The target was an Hpt domain-containing protein from Rhodobacterales.

Target sequence: MFDFTPPSEHTGFASSDAFDELRGFVEEHREGLFAAAELLGATPGLRLAQAALDGVAAPQLPTRSTMRALAGLLDLLMLEHVHDPSRIEAAQFALIDPASPVVEDICLLADGLEEALTSCQEGVAGRAAA

Starting nanobody, numbered sequentially rather than by an antibody scheme: DVQLVESGGGSVQAGGSLRLSCAASGRTSSIKANAWFRQAPGKEREFVVAINRNRGRTSYADSVKGRFTISVDNAKDTVYLQMNSLKPEDTAVYYCAAGEFGAPWFSRYDYWGLGTQVTVSS

All structures and binding outcomes were predicted by a model that scored the interface, and none was measured.

The first candidate changed binder Asn52 to Asp in CDR2 and Pro104 to Asn in CDR3, and by the score it was far inferior to the starting design, which served as the reference. Asn52 had donated a hydrogen bond to target Glu114, and Pro104 had rested against target Leu79. The candidate could not be placed reliably on the target. An acid facing a glutamate and a flexible polar residue facing a leucine were both plausible liabilities, but their effects could not be separated.

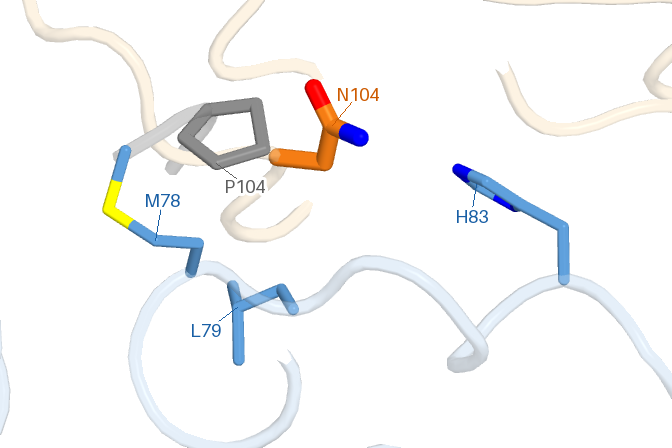
Pro104 to Asn near target Met78, Leu79 and His83, with the old side chain in gray, the new one in orange and target residues in blue. Each close-up shows one of several predicted models, with close polar atoms joined by dashes; the text goes by what most predictions agree on, which may be fewer bonds.

Changing Ala103 to Tyr in CDR3 gave a score far inferior to that of the reference. The alanine methyl group had lain against target Met78. No dependable binding mode emerged with tyrosine, suggesting that the site lacked room for an aromatic ring.

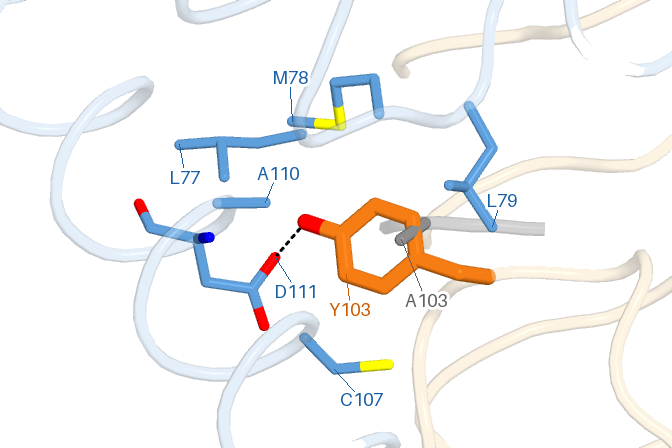
Ala103 to Tyr among target Leu77, Met78, Cys107 and Ala110.

With Phe101 to Ile, also in CDR3, the candidate was markedly inferior by the score. Phe101 had covered Cys107 and Leu108 on a target helix. Isoleucine preserved the hydrophobic character but yielded no convincing complex, so the reach and flat face of the ring probably mattered.

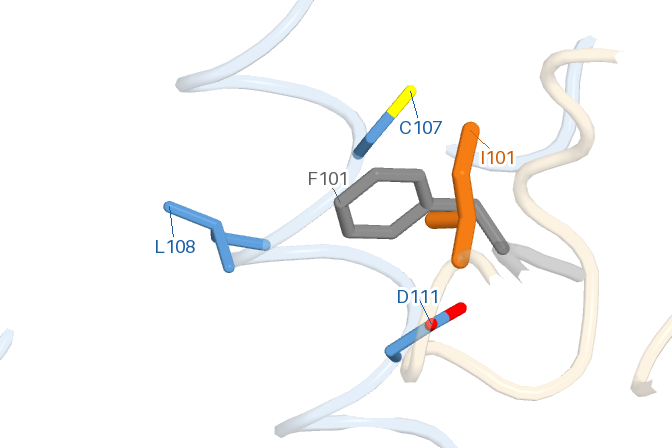
Phe101 to Ile, laid onto the reference pose beside target Cys107, Leu108 and Asp111.

The single edit Pro104 to Arg proved far inferior to the reference. Proline had offered target Leu79 a compact nonpolar surface while restricting the CDR3 backbone. The contacts of arginine could not be established, but like asparagine it would supply neither property.

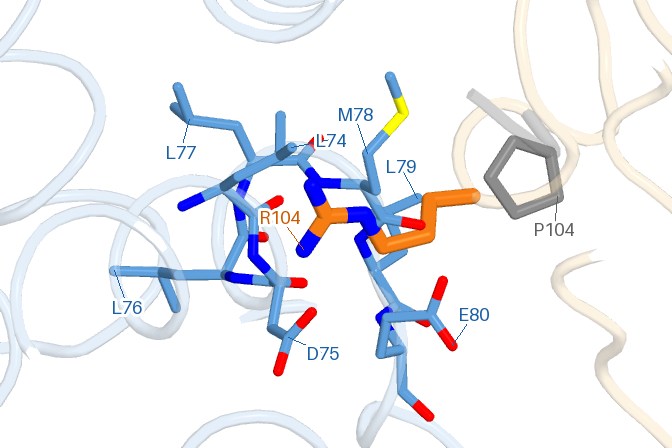
Pro104 to Arg, superimposed on the reference pose alongside target Leu74 through Glu80.

Arg57 to Leu in CDR2 was combined with Glu100 to Asp in CDR3, and the score was inferior by a wide margin. Arg57 had formed a salt bridge with target Asp75 and leaned on target Glu80, whereas Glu100 had only grazed target Asp111. The new complex was too uncertain to interpret. Leucine may have suited the acidic patch poorly because its side chain cannot form hydrogen bonds, although the shorter acid at position 100 could also have contributed.

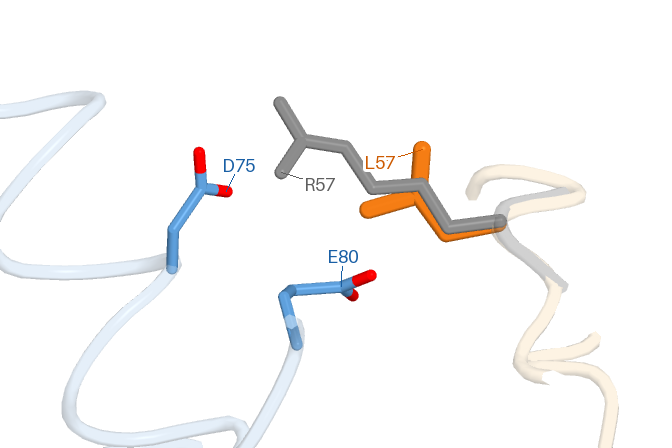
Arg57 to Leu, overlaid on the reference pose near target Asp75 and Glu80.

A candidate carrying Arg57 to Asp and Trp105 to Phe was far inferior by the score. In the reference, Trp105 of CDR3 filled a hydrophobic pocket lined by target Leu79, Phe93, Ile96, Val103, Ile106 and Cys107. Phenylalanine was a smaller but chemically similar replacement, while Asp57 reversed the charge facing target Asp75 and Glu80. Repulsion was a reasonable explanation, but with paired edits and no trustworthy structure it remained an inference.

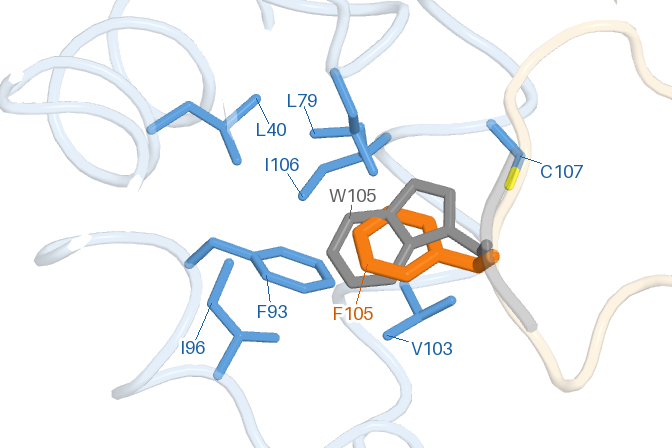
Trp105 to Phe amid target Leu79, Phe93, Ile96, Val103, Ile106 and Cys107.

Ala103 to Thr left the candidate greatly inferior to the reference. The contact between alanine and target Met78 gave way to an unresolved arrangement. Threonine is only modestly larger, so this result and that for tyrosine pointed to a tight site with little tolerance for added bulk or a hydroxyl group.

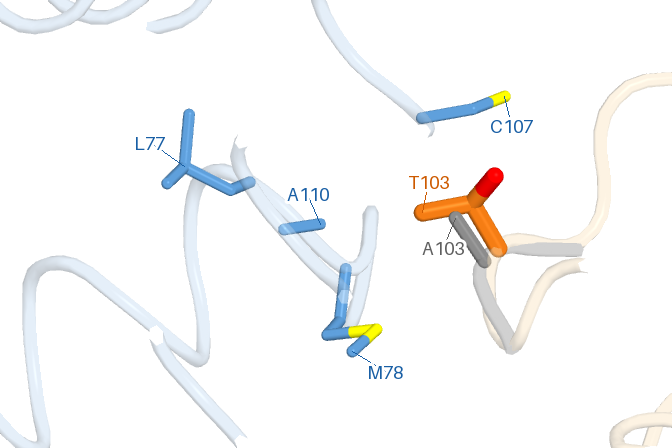
Ala103 to Thr next to target Leu77, Met78, Cys107 and Ala110.

Pairing Arg57 to Leu with Ser107 to Phe in CDR3 gave a far inferior score and no credible placement on the target. The edits removed the side chains responsible for the salt bridge with target Asp75 and for a hydrogen bond to the backbone of target Pro98, respectively. Neither nonpolar replacement could make such a bond, and either loss might have accounted for the result.

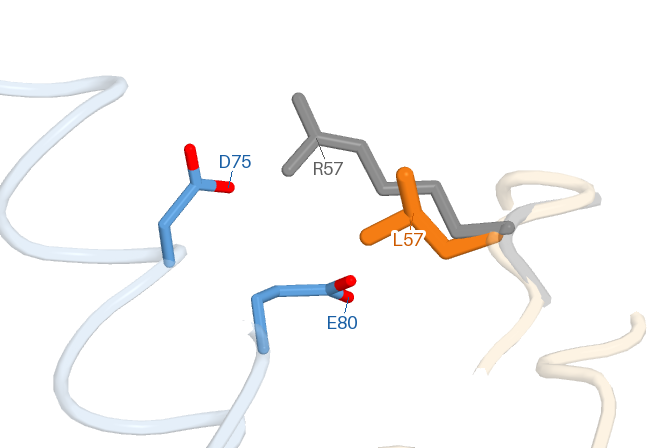
Arg57 to Leu, mapped onto the reference pose opposite target Asp75 and Glu80.

After the CDR3 edit Arg108 to Gln, the score was far inferior. Arg108 had lain across target Val103 and Cys107 without forming a salt bridge. Arginine can pack through its long aliphatic stem and flat tip, and the shorter glutamine may have failed to cover this surface, though its position could not be predicted with confidence.

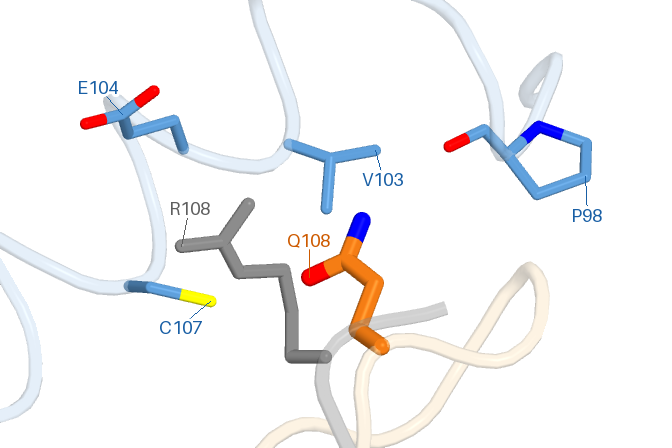
Arg108 to Gln, placed on the reference pose with target Pro98, Val103, Glu104 and Cys107.

Together, Asn54 to Tyr in CDR2 and Gly102 to Trp in CDR3 produced a sharply inferior score. Asn54 had merely brushed target Glu114, but the backbone of Gly102 had formed a hydrogen bond with target Asp111. No reliable complex was obtained. A large indole in place of glycine may have kept the loop from approaching the helix, although the tyrosine was not tested separately.

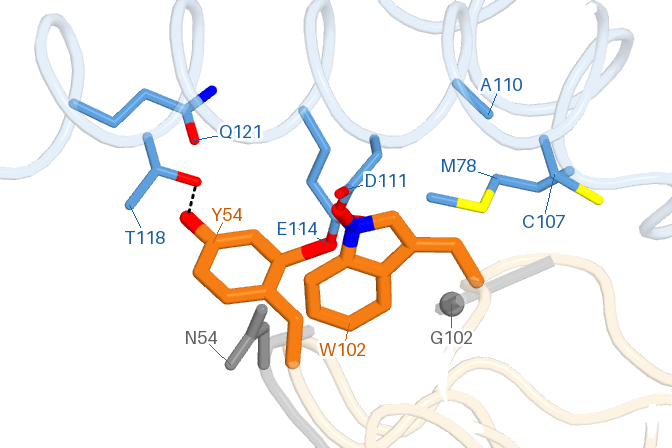
Gly102 to Trp and Asn54 to Tyr near target Met78, Cys107, Asp111, Glu114 and Gln121.

The combination of Phe101 to Met and Ser107 to Gly was greatly inferior to the reference. Methionine replaced the ring over target Cys107 and Leu108 with a flexible chain, and glycine lacked the hydroxyl that had bonded to the backbone of target Pro98. The new contacts were uncertain. The result was consistent with a preference for an aromatic residue at binder position 101, but the loss of serine could equally have been responsible.

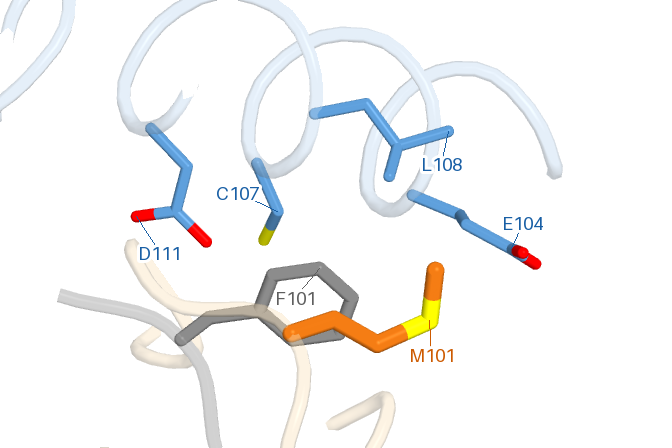
Phe101 to Met beside target Glu104, Cys107, Leu108 and Asp111.

Phe106 to Pro in CDR3 was superior by the score, and this candidate became the reference. Phe106 had made no persistent contact with the target, and proline only grazed target Phe93. Elsewhere, binder Phe101 gained packing against target Glu104. Binder Arg55 in CDR2 acquired a hydrogen bond to target Gln121 while giving up its salt bridge with target Asp75 and its packing against target Leu74 and Met78. These exchanges did not clearly explain the gain. Proline may have acted indirectly, by stiffening the loop next to Trp105.

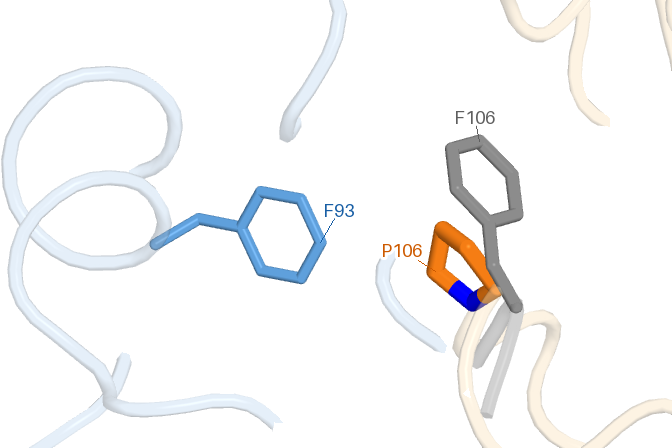
Phe106 to Pro near target Phe93.

With Pro106 retained, Arg57 to Ser and Phe101 to Tyr gave a superior score, and both edits were carried into the new reference. Arg57 had by then formed salt bridges with target Asp75 and Glu80 and packed against target Asp75 and Met78; serine instead made a hydrogen bond to Glu80. Tyrosine kept the ring contacts with target Glu104, Cys107 and Leu108 and added a hydrogen bond to Glu104, whose carboxylate is a natural partner for a hydroxyl. Binder Arg55 left target Gln121 and returned to target Leu74, Asp75 and Met78, while binder Asn52 lost its bond to target Glu114. A small hydrogen bond donor may therefore have sufficed at position 57 once Arg55 supplied the salt bridge, although neither edit could be credited alone.

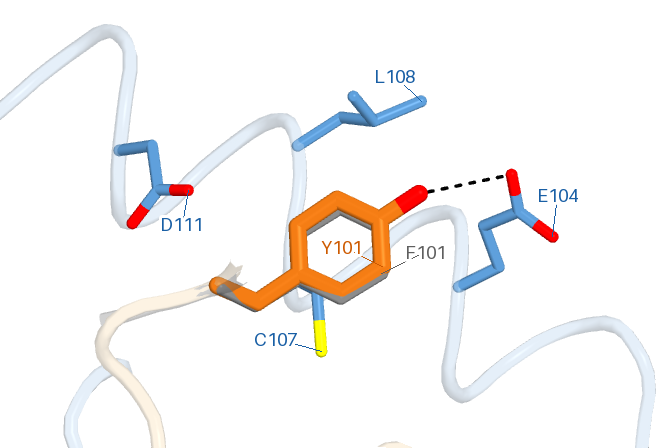
Phe101 to Tyr with target Glu104, Cys107, Leu108 and Asp111.

The CDR3 edits Trp105 to Phe and Tyr109 to Phe yielded a candidate superior to the reference, which it replaced. Phe105 no longer reached target Leu40, which tryptophan had touched in the preceding reference, but it kept the contacts with target Leu79, Phe93, Ile96, Val103, Ile106 and Cys107. Binder position 109 had no lasting target contact before or after. The contacts thus offered no evident reason for the gain, and the edits were not separated. The pocket did accept the smaller ring, which made Asp57 the likelier cause of the earlier inferior result with Phe105, though the surrounding sequence had since changed.

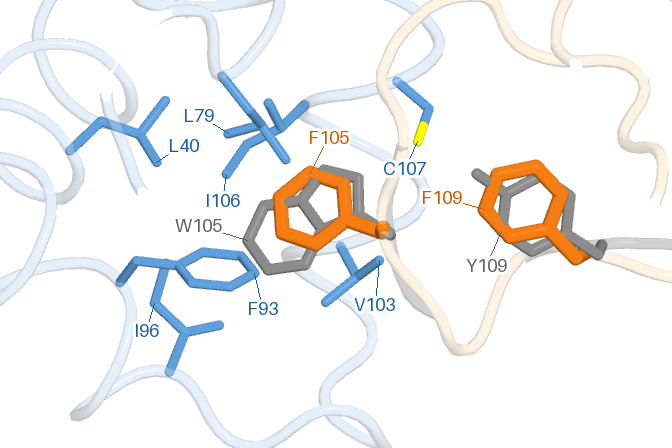
Trp105 to Phe and Tyr109 to Phe, shown with target Leu40, Leu79, Phe93, Ile96, Val103, Ile106 and Cys107.

Asn54 to Leu together with Arg108 to Leu was far inferior by the score, and neither edit was kept. Asn54 had been in marginal contact with target Glu114, and Arg108 had rested on target Val103 and Cys107. No binding mode could be assigned with confidence. Since glutamine at position 108 had also fared poorly, the length or charge of arginine probably mattered, although an effect of Leu54 could not be excluded.

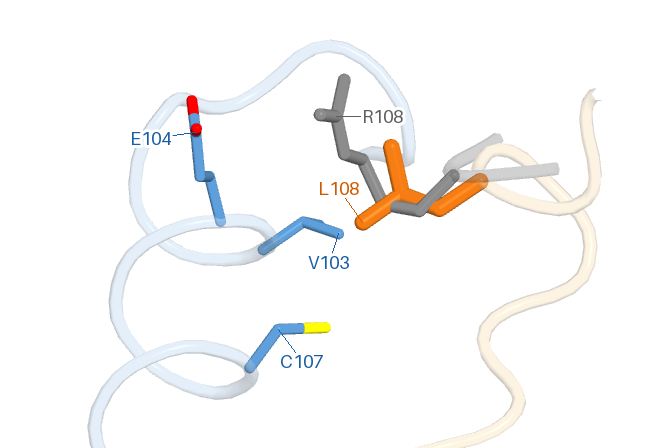
Arg108 to Leu beside target Val103, Glu104 and Cys107.

The best design overall carried Arg57 to Ser, Phe101 to Tyr, Trp105 to Phe, Phe106 to Pro and Tyr109 to Phe. It was far superior to the starting design by the score, and its interface was predicted with confidence.

Final sequence: DVQLVESGGGSVQAGGSLRLSCAASGRTSSIKANAWFRQAPGKEREFVVAINRNRGSTSYADSVKGRFTISVDNAKDTVYLQMNSLKPEDTAVYYCAAGEYGAPFPSRFDYWGLGTQVTVSS

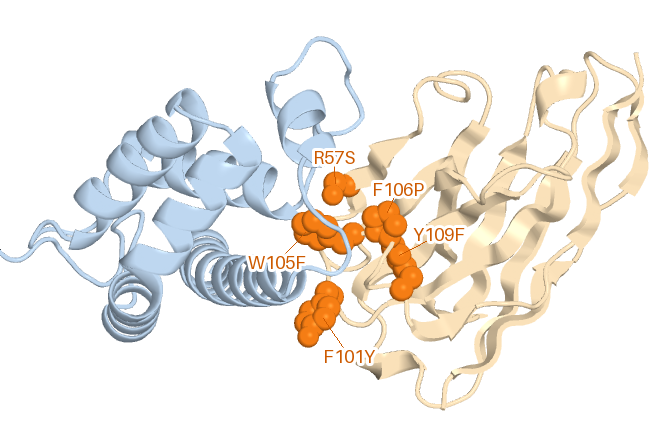
The whole final complex, with the target in pale blue, the binder in pale orange and the side chains that differ from the start as orange spheres.

The predictions favored a binder whose CDR3 carried most of the interface. An aromatic residue at position 105 filled the hydrophobic pocket around target Leu79, Phe93 and Ile106, and another at 101 covered target Cys107 and Leu108, with tyrosine also bonding to target Glu104. Between them, compact residues were preferred: Gly102 for its backbone bond to target Asp111, Ala103 against target Met78 and Pro104 against target Leu79. The loop continued with proline at 106, a serine at 107 bonded to target Pro98 and a long arginine at 108 across target Val103 and Cys107. Around this core, cationic or hydrogen-bonding side chains met the target's acids, with binder Lys32 at Asp111, binder Arg55 at Asp75 and Glu80, and binder Ser57 at Glu80. The predictions disfavored added bulk at 103 and the loss of the ring at 101, the proline at 104 or the arginine at 108. On the weaker evidence of paired edits, they also argued against a large residue at 102, an acidic or nonpolar one at 57 and removal of the hydroxyl at 107.